# Side-chain substitutions in a minibinder designed against a nitrogen assimilation regulator

The target was a nitrogen assimilation transcriptional regulator from Pseudomonadota, possibly a single domain of it.

Target sequence: MNLRRLKYFVKIVDIGSLTQAAEVLHIAQPALSQQVATLEGEMDQQLLIRTKRGVTPTEAGKILYTHARHYPAPVRAGAAGGQ

Starting binder sequence: MSEEIRRLFEEYGDVVRGMTPHQFRILASFVRFFERLAREAPLEDVRENIETYEKVVEEARRRGEMTLEVFFAAVILAAVKEVYRERKREEAAQ

Backbone model:
Amino acid sequence: MNLRRLKYFVKIVDIGSLTQAAEVLHIAQPALSQQVATLEGEMDQQLLIRTKRGVTPTEAGKILYTHARHYPAPVRAGAAGGQ
Amino acid sequence: MSEEIRRLFEEYGDVVRGMTPHQFRILASFVRFFERLAREAPLEDVRENIETYEKVVEEARRRGEMTLEVFFAAVILAAVKEVYRERKREEAAQ
């Protein structure tokens, strides 16, 4: 468990699209989707709602976003994301 | 439950009285998640996160914001600070 999954979540909400967030983060979209699923499992809460128009946060997702957006950027800012 | 968190429940009594069972479950889940994060992260990162987050929370409270979001933030911050203090005590005992 680490801050990386939280920062991924914040980026997805900022952009509103898993595909575009994956491009910005330089990871495959299935890998980003898995990171979100893992975070949701760790929190025992659904955080995002996928729609045909993109993604929006749930109530829990909105609350998490409010907190997580204030966390400092990772030390390796700009590095390719990975496992 | 820490004394700081108990005081927050009293201070935000109107917010707490308005919370649904689902919202209480969200709070509990977030506290557990952030406590685990604070337990596992490098200690310096935890300190930095506390310092940054504390400024945000104090600004919101100074403005008199008595919202669910500020209450959650204050409770999560208090929980993470307690984990940090435990880790500092463990380090000093080594």

All structures and outcomes described here were predicted by computation, not measured.

## 1. Binder positions 36, 49, 69 and 76

The first mutant changed arginine 36 to asparagine, asparagine 49 to glutamate, glutamate 69 to histidine and isoleucine 76 to leucine. Asn49, in helix 3, had rested against target Tyr71 and Pro72, and Ile76, in helix 4, against target His67; the other two had no stable contacts.

According to the prediction, this mutant bound better than the starting design, and it became the parent, the design on which further substitutions were made. His69 reached target Thr66, Leu76 kept the His67 contact, Glu49 only grazed target Leu3 and Tyr71, and Asn36 remained unengaged. The added contact may have helped, but no substitution was isolated.

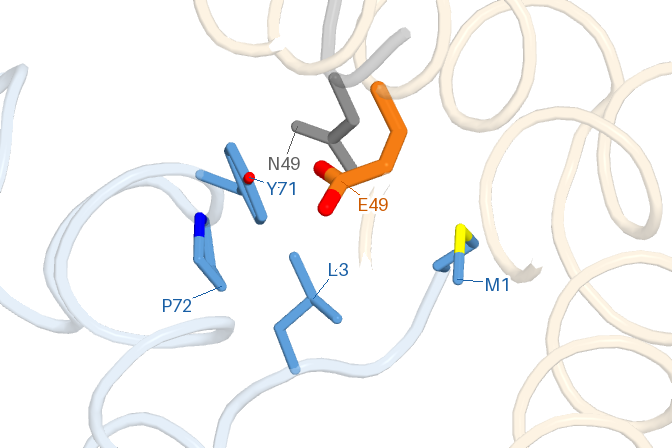
Asparagine 49 to glutamate near target Leu3, Tyr71 and Pro72, with the old side chain gray, the new one orange and target residues blue. Dashes in these pictures mark polar contacts in a single prediction; the text goes by what most predictions agree on, which may be fewer bonds.

## 2. Binder positions 23, 46, 49 and 53

The substitutions were glutamine 23 to aspartate, valine 46 to leucine, glutamate 49 to arginine and tyrosine 53 to phenylalanine. Gln23, in helix 2, had hydrogen-bonded to target Glu59. Tyr53, in helix 3, had hydrogen-bonded to target His67 and lain against Tyr71. Glu49 was peripheral and Val46 unengaged.

Binding was expected to be weaker than the parent's, so the parent was retained. Arg49 settled against target Tyr71 and Pro72, but Phe53 kept only its packing with His67. Asp23 placed a negative charge beside target Glu59, and repulsion there plausibly contributed.

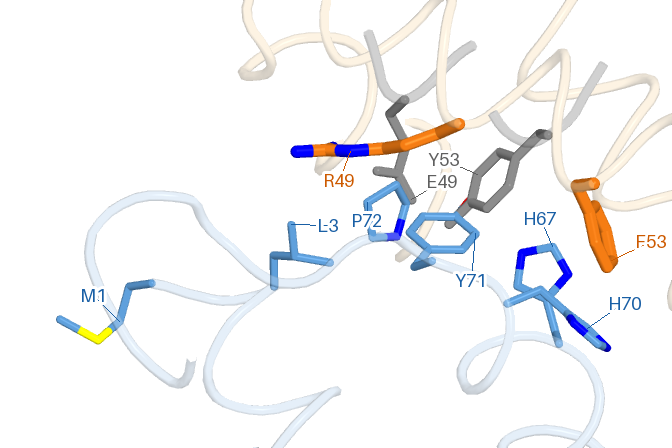
Tyrosine 53 to phenylalanine and glutamate 49 to arginine near target His67, Tyr71 and Pro72.

## 3. Binder position 34

Phenylalanine 34 was changed to leucine. Its ring, in helix 2, had contacted target Leu6, Leu64 and His67.

The substitution seemed to hurt predicted binding severely and was dropped. Leu34 lost those partners and touched target Pro74 instead. Leucine is hydrophobic too, so the site probably needed the ring's reach and flat shape.

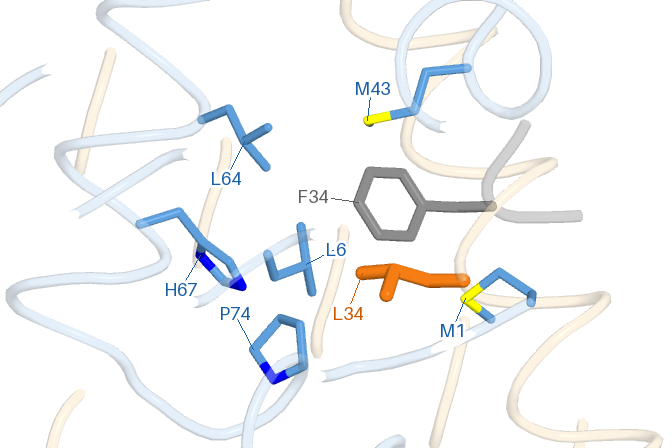
Phenylalanine 34 to leucine, with target Leu6, Leu64, His67 and Pro74.

## 4. Binder positions 33, 49, 53 and 72

This mutant combined phenylalanine 33 to valine, glutamate 49 to aspartate, tyrosine 53 to leucine and phenylalanine 72 to arginine. Phe33, in helix 2, had nestled among target Leu6, Leu39, Glu42 and Met43, and Phe72, in helix 4, against target Ile63. Tyr53 had engaged target His67 and Tyr71, the latter also grazed by Glu49.

Modelled binding fell sharply, and the parent stood. No reliable binding arrangement emerged, so new contacts could not be assigned. Removing three interface rings together probably cost too much packing.

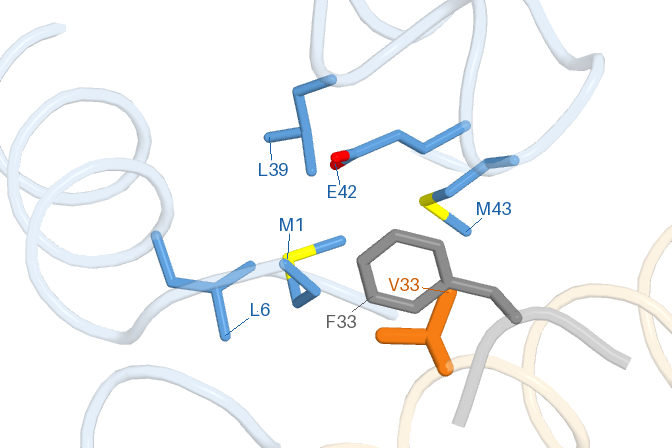
Phenylalanine 33 to valine, with target Leu6, Leu39, Glu42 and Met43.

## 5. Binder position 26

Isoleucine 26, which lay in helix 2 against target Glu59, Ala60 and Ile63, was changed to leucine.

The substitution was predicted to make binding much weaker and was not kept. Leu26 retained target Ala60 but traded the others for Gln45. The two side chains are isomers, which suggested that the position of the branch mattered.

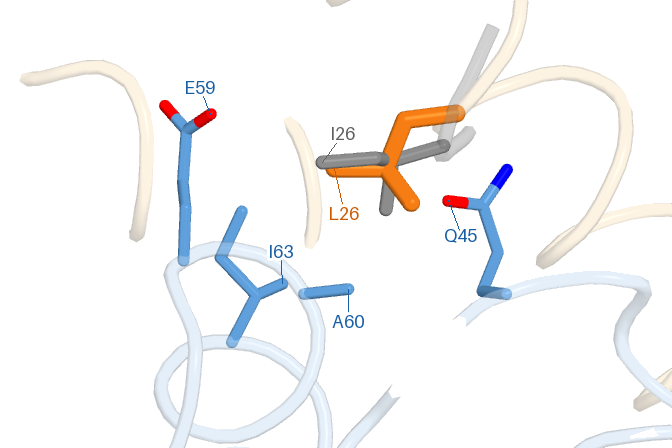
Isoleucine 26 to leucine, with target Gln45, Glu59, Ala60 and Ile63.

## 6. Binder positions 22, 45, 53 and 76

The substitutions were histidine 22 to glutamine, aspartate 45 to glutamate, tyrosine 53 to methionine and leucine 76 to methionine. His22 had brushed target Gln45 and Glu59, and Asp45 was unengaged. Tyr53 and Leu76 had both contacted target His67, the tyrosine also reaching Tyr71.

According to the prediction, the mutant bound about as well as the parent, which was kept. Gln22 and Glu45 remained marginal, both methionines preserved the packing, and binder His69 gained target Ile63. The hydrogen bond from position 53 therefore appeared dispensable, at least in this combination.

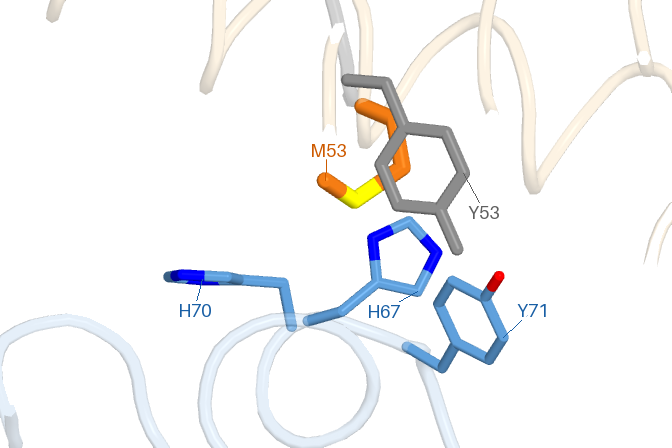
Tyrosine 53 to methionine, with target His67, His70 and Tyr71.

## 7. Binder positions 22, 23, 29 and 56

This mutant changed histidine 22 to leucine, glutamine 23 to tyrosine, serine 29 to histidine and valine 56 to glutamine. Gln23 had hydrogen-bonded to target Glu59, and Val56, in helix 3, had rested on target His70. His22 and Ser29 had only skimmed the target near Gln45.

Expected binding was far below the parent's, and the mutant was discarded. Leu22 met target Glu59, Tyr23 met Ile63, and His29 met Met43 and Asp44, while Gln56 nearly lost His70. The binder shifted, and its Phe30 and Phe34 lost contacts. Added bulk along helix 2 may have unseated those rings.

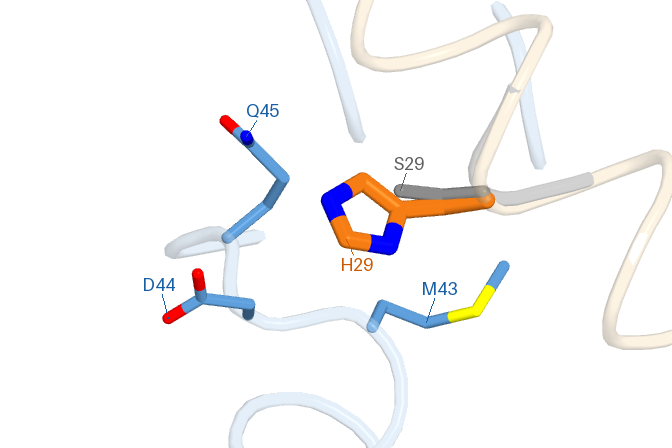
Serine 29 to histidine near target Met43, Asp44 and Gln45, with the parent overlaid on the new pose.

## 8. Binder position 41

Alanine 41, a loop residue in slight contact with target Met1, was changed to valine.

The substitution seemed to hurt predicted binding and was dropped. Val41 found no stable partner, and binder Leu37 lost target Met1. The branched side chain may have disturbed the fit beside the target's N-terminus.

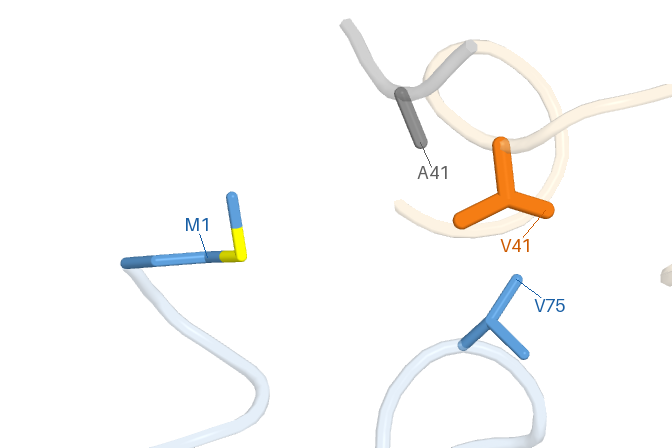
Alanine 41 to valine, with target Met1 and Val75.

## 9. Binder positions 38, 41, 42 and 73

The substitutions were alanine 38 to phenylalanine, alanine 41 to phenylalanine, proline 42 to isoleucine and alanine 73 to leucine. Ala41 had grazed target Met1 and Ala73 target His67; the others had no lasting contact.

Modelled binding dropped steeply, leaving the parent in place. Phe38 reached target Tyr71, Phe41 reached Leu3, and Leu73 reached Thr66 and His67, while Ile42 stayed unengaged. However, binder Ile26 lost target Ile63 and binder Leu37 lost target Met1. The larger side chains may have made new contacts at the expense of the existing fit.

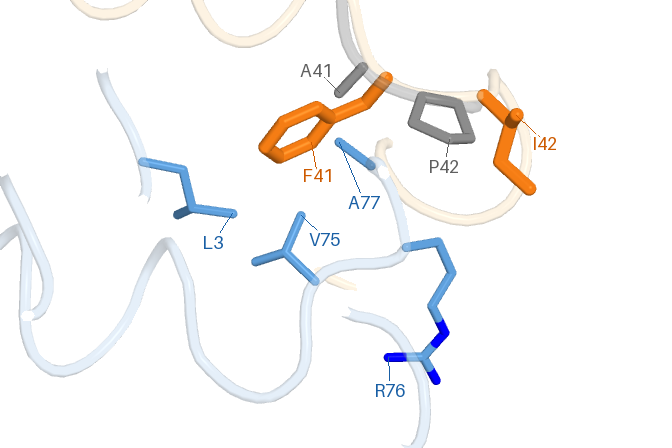
Alanine 41 to phenylalanine and proline 42 to isoleucine near target Leu3, Val75 and Arg76, with the parent overlaid on the new pose.

## 10. Binder position 33

Phenylalanine 33, seated among target Leu6, Leu39, Glu42 and Met43, was changed to methionine.

This was predicted to make binding much weaker and was not adopted. Met33 touched only target Met1 and Met43. The binder moved, separating its Phe30 from target Ala60 and its Phe34 from target Leu6. A flexible chain apparently could not anchor helix 2 as the ring had.

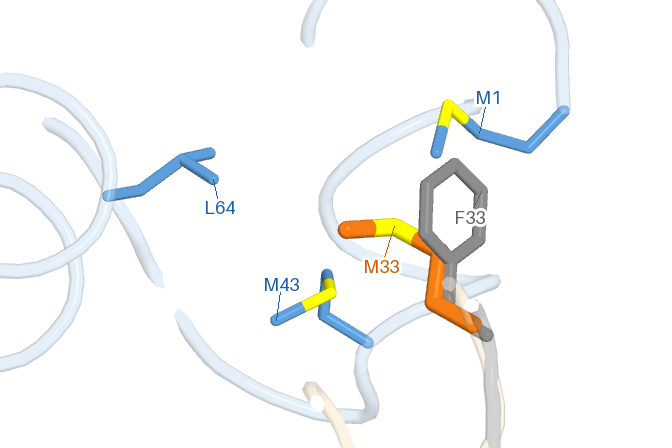
Phenylalanine 33 to methionine near target Met1, Met43 and Leu64, with the parent overlaid on the new pose.

## 11. Binder positions 23, 33, 49 and 76

This mutant combined glutamine 23 to leucine, phenylalanine 33 to arginine, glutamate 49 to isoleucine and leucine 76 to asparagine. Gln23 had bonded to target Glu59, Phe33 had occupied the target's Leu6–Leu39 pocket, Glu49 had grazed target Tyr71, and Leu76 had contacted target His67.

According to the prediction, it bound far worse than the parent, which was retained. Leu23 touched target Glu59 without a hydrogen bond, and Ile49 lay against Tyr71. Arg33 hydrogen-bonded to the target's Glu42 backbone, and Asn76 to its His67. These bonds probably could not offset the loss of packing with both target leucines.

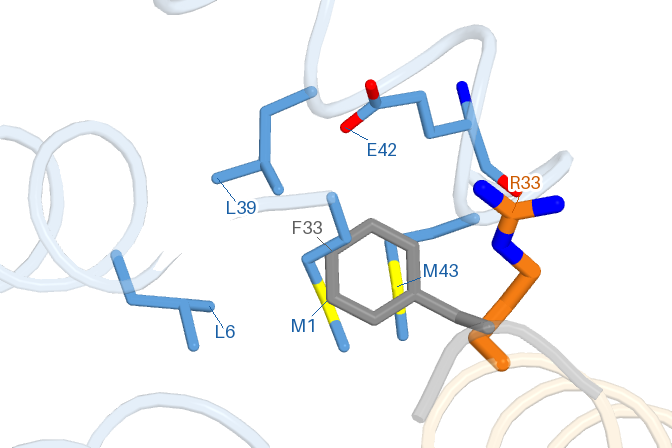
Phenylalanine 33 to arginine, with target Met1, Leu6, Leu39, Glu42 and Met43.

## 12. Binder positions 37, 38, 49 and 52

The substitutions were leucine 37 to glutamine, alanine 38 to valine, glutamate 49 to tryptophan and threonine 52 to glutamate. Leu37, in helix 2, had contacted target Met1. Glu49 and Thr52 had brushed target Tyr71 and His70, respectively, and Ala38 was unengaged.

Binding was expected to be on par with the parent's, and the parent stayed. Gln37 only grazed target Met1 and Asn2, Glu52 grazed Pro72, and Val38 remained free. Trp49 lay against target Ala73 and Pro74, and binder Ser29 hydrogen-bonded to target Gln45. These gains may have balanced reduced packing by binder Phe30 and Phe34.

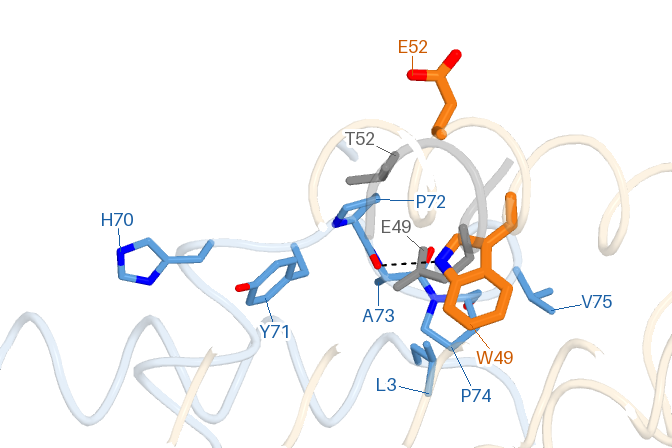
Glutamate 49 to tryptophan and threonine 52 to glutamate beside target His70 through Val75.

## 13. Binder positions 33, 53, 56 and 72

This mutant changed phenylalanine 33 to leucine, tyrosine 53 to leucine, valine 56 to isoleucine and phenylalanine 72 to tryptophan. The original residues had contacted the target's Leu6–Leu39 pocket, His67 and Tyr71, His70, and Ile63, respectively.

The combination seemed very harmful to predicted binding and was dropped. The mutant could not be placed on the target with confidence. Hydrophobic character alone apparently did not suffice, although no single substitution could be blamed.

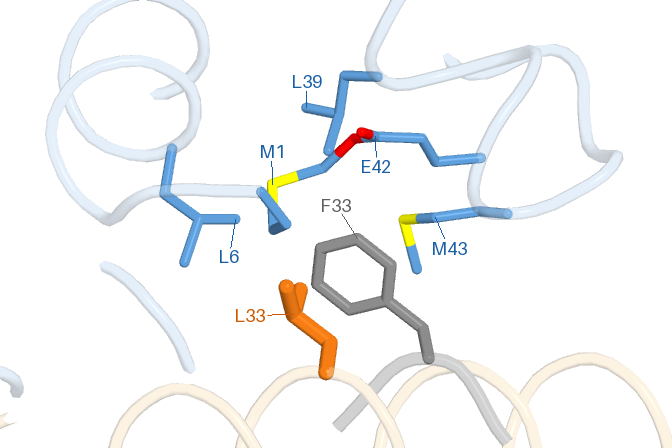
Phenylalanine 33 to leucine, with target Leu6, Leu39, Glu42 and Met43.

## 14. Binder position 33

Phenylalanine 33 was changed to lysine. The ring had contacted target Glu42 as well as nonpolar Leu6, Leu39 and Met43.

Modelled binding fell greatly, and the parent was kept. Lys33 formed a salt bridge with target Glu42 and still touched Met43, but reached neither leucine. Charge pairing appeared to be a poor exchange for filling the pocket.

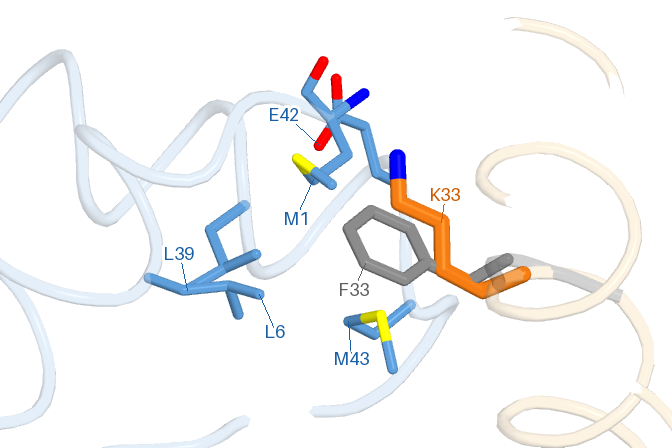
Phenylalanine 33 to lysine, with target Leu6, Leu39, Glu42 and Met43.

## 15. Binder position 26

Isoleucine 26, in contact with target Glu59, Ala60 and Ile63, was changed to alanine.

This was predicted to weaken binding greatly and was not carried forward. Ala26 only brushed target Gln45 and Ala60. Together with the leucine mutant, this suggested a need for both isoleucine's size and its shape.

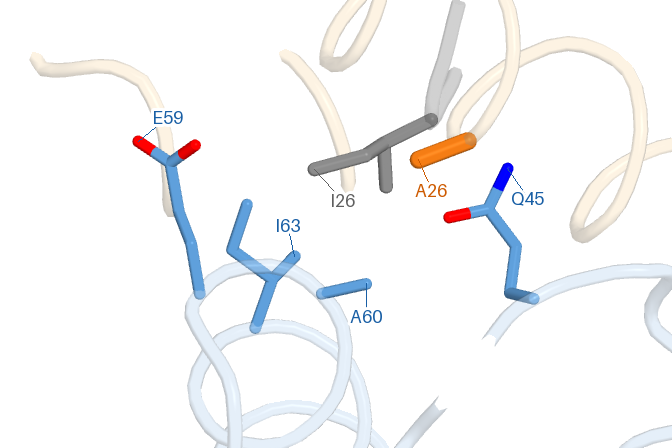
Isoleucine 26 to alanine, with target Gln45, Glu59, Ala60 and Ile63.

## 16. Binder position 30

Phenylalanine 30 was changed to isoleucine. Its ring, in helix 2, had sat among target Met43, Ala60, Ile63 and Leu64.

According to the prediction, the mutant bound much worse, so the parent remained. Ile30 kept only target Met43 and Ile63. The binder shifted, with its Phe33 losing target Glu42 and its Tyr53 losing target Tyr71. Isoleucine was probably too short to span this hydrophobic patch.

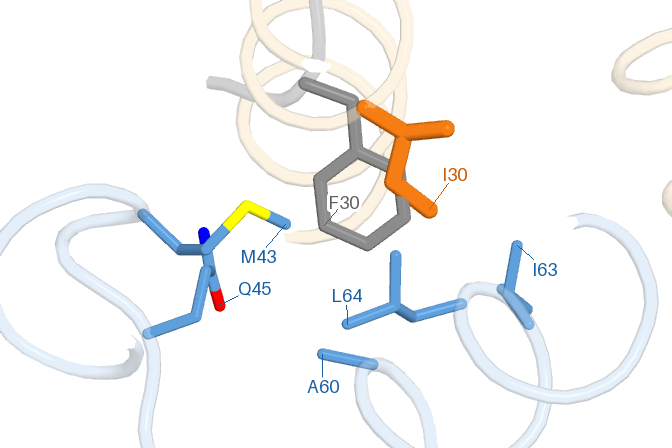
Phenylalanine 30 to isoleucine, with target Met43, Ala60, Ile63 and Leu64.

## 17. Binder positions 29, 30, 33 and 41

The substitutions were serine 29 to arginine, phenylalanine 30 to histidine, phenylalanine 33 to serine and alanine 41 to isoleucine. The phenylalanines had covered the nonpolar surface around target Met43. Ser29 had grazed target Met43 and Gln45, and Ala41 target Met1.

Binding was expected to be far weaker than the parent's, and the mutant was discarded. No dependable pose was obtained, plausibly because polar residues had replaced two hydrophobic anchors.

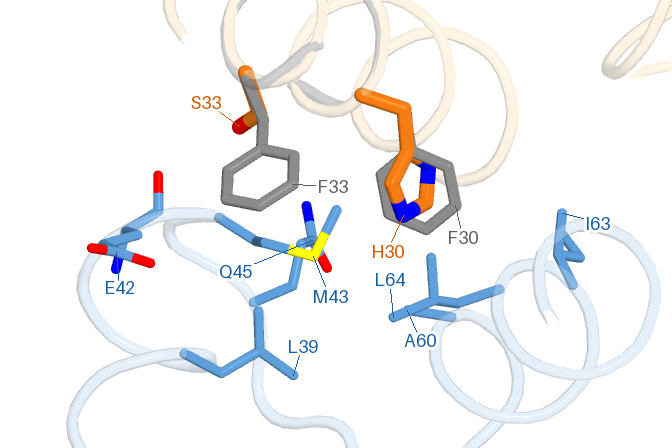
Phenylalanine 30 to histidine and phenylalanine 33 to serine near target Leu39, Met43, Ile63 and Leu64, with the mutant overlaid on the parent's pose.

## 18. Binder position 37

Leucine 37, which had rested against target Met1, was changed to glutamine, this time alone.

The substitution seemed to help predicted binding, and the mutant became the parent. Gln37 lay against target Met1 and Asn2 and hydrogen-bonded to the Asn2 backbone, while binder Glu49 gained a hydrogen bond to target Tyr71. An amide probably suited the exposed backbone of this loop. In mutant 12, Gln37 had not formed its bond, so the accompanying substitutions may have masked the benefit.

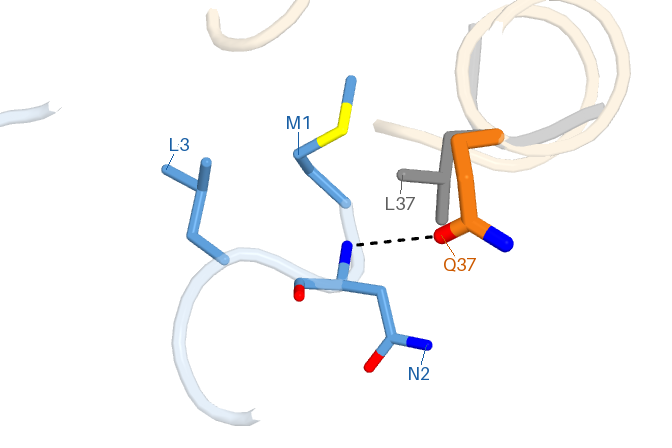
Leucine 37 to glutamine, with target Met1, Asn2 and Leu3.

## 19. Binder positions 33, 34, 56 and 72

This mutant combined phenylalanine 33 to threonine, phenylalanine 34 to alanine, valine 56 to isoleucine and phenylalanine 72 to tyrosine. Phe33 and Phe34 had covered target Leu6 and its neighbors, Val56 had contacted target His70, and Phe72 target Ile63.

Modelled binding dropped far below that of the new parent, which was retained. Ile56 and Tyr72 preserved their contacts, but Thr33 touched only target Met1 and Met43, Ala34 had no stable partner, and the binder shifted. Loss of the adjacent rings was the likeliest cause.

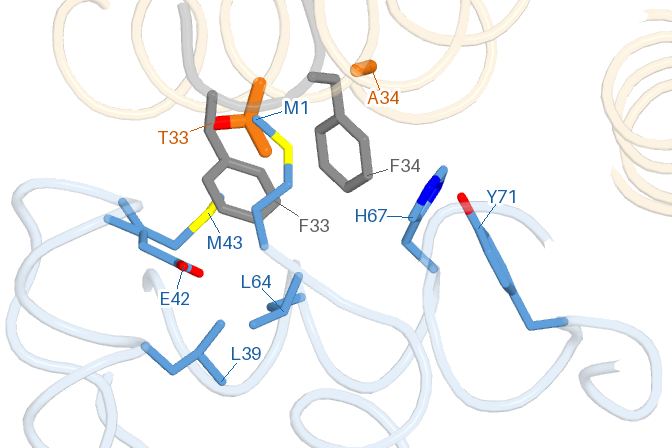
Phenylalanine 33 to threonine and phenylalanine 34 to alanine, with target Met1, Leu39, Met43, Leu64 and His67.

## The best design and the target's preferences

Mutant 18 was the best overall, with a confidently modelled interface and far stronger predicted binding than the starting design. It carried the four substitutions of mutant 1 plus leucine 37 to glutamine.

Final binder sequence: MSEEIRRLFEEYGDVVRGMTPHQFRILASFVRFFENQAREAPLEDVREEIETYEKVVEEARRRGEMTLHVFFAAVLLAAVKEVYRERKREEAAQ

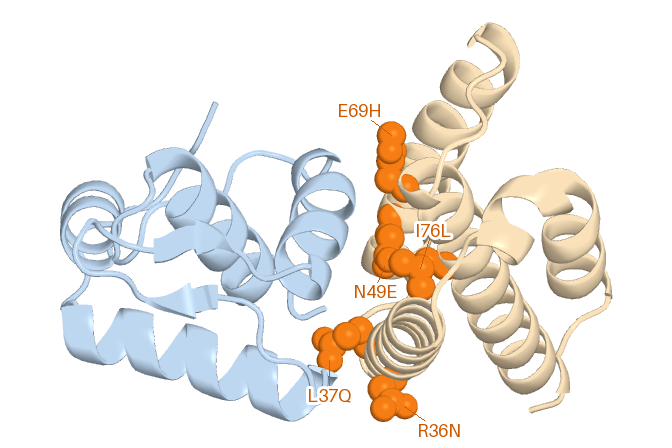
The final complex, with the target pale blue, the binder pale orange and side chains differing from the start as orange spheres.

The predictions favored a closely fitted hydrophobic face on binder helix 2. Ile26 met target Glu59, Ala60 and Ile63, while phenylalanines at 30, 33 and 34 covered target Leu6, Leu39, Met43, Ile63 and Leu64. Every replacement tested at these four positions came with a large predicted loss. At the ends of this face, the favored design used glutamines: Gln37 bonded to the target's Asn2 backbone and Gln23 to its Glu59, although position 23 was never tested alone.

Helices 3 and 4 supplied supporting contacts, with binder Glu49, Tyr53, Val56, His69, Phe72 and Leu76 lining the target from Ile63 to Tyr71. Positions 49, 53 and 76 tolerated some other side chains in combination, provided, it appeared, that the hydrophobic face stayed largely intact.

The predictions disfavored exchanging the helix 2 rings for aliphatic, polar or charged residues, even when a salt bridge resulted, and enlarging Ala41. Less certainly, they also disfavored a negative charge beside target Glu59 and added bulk around the interface rim.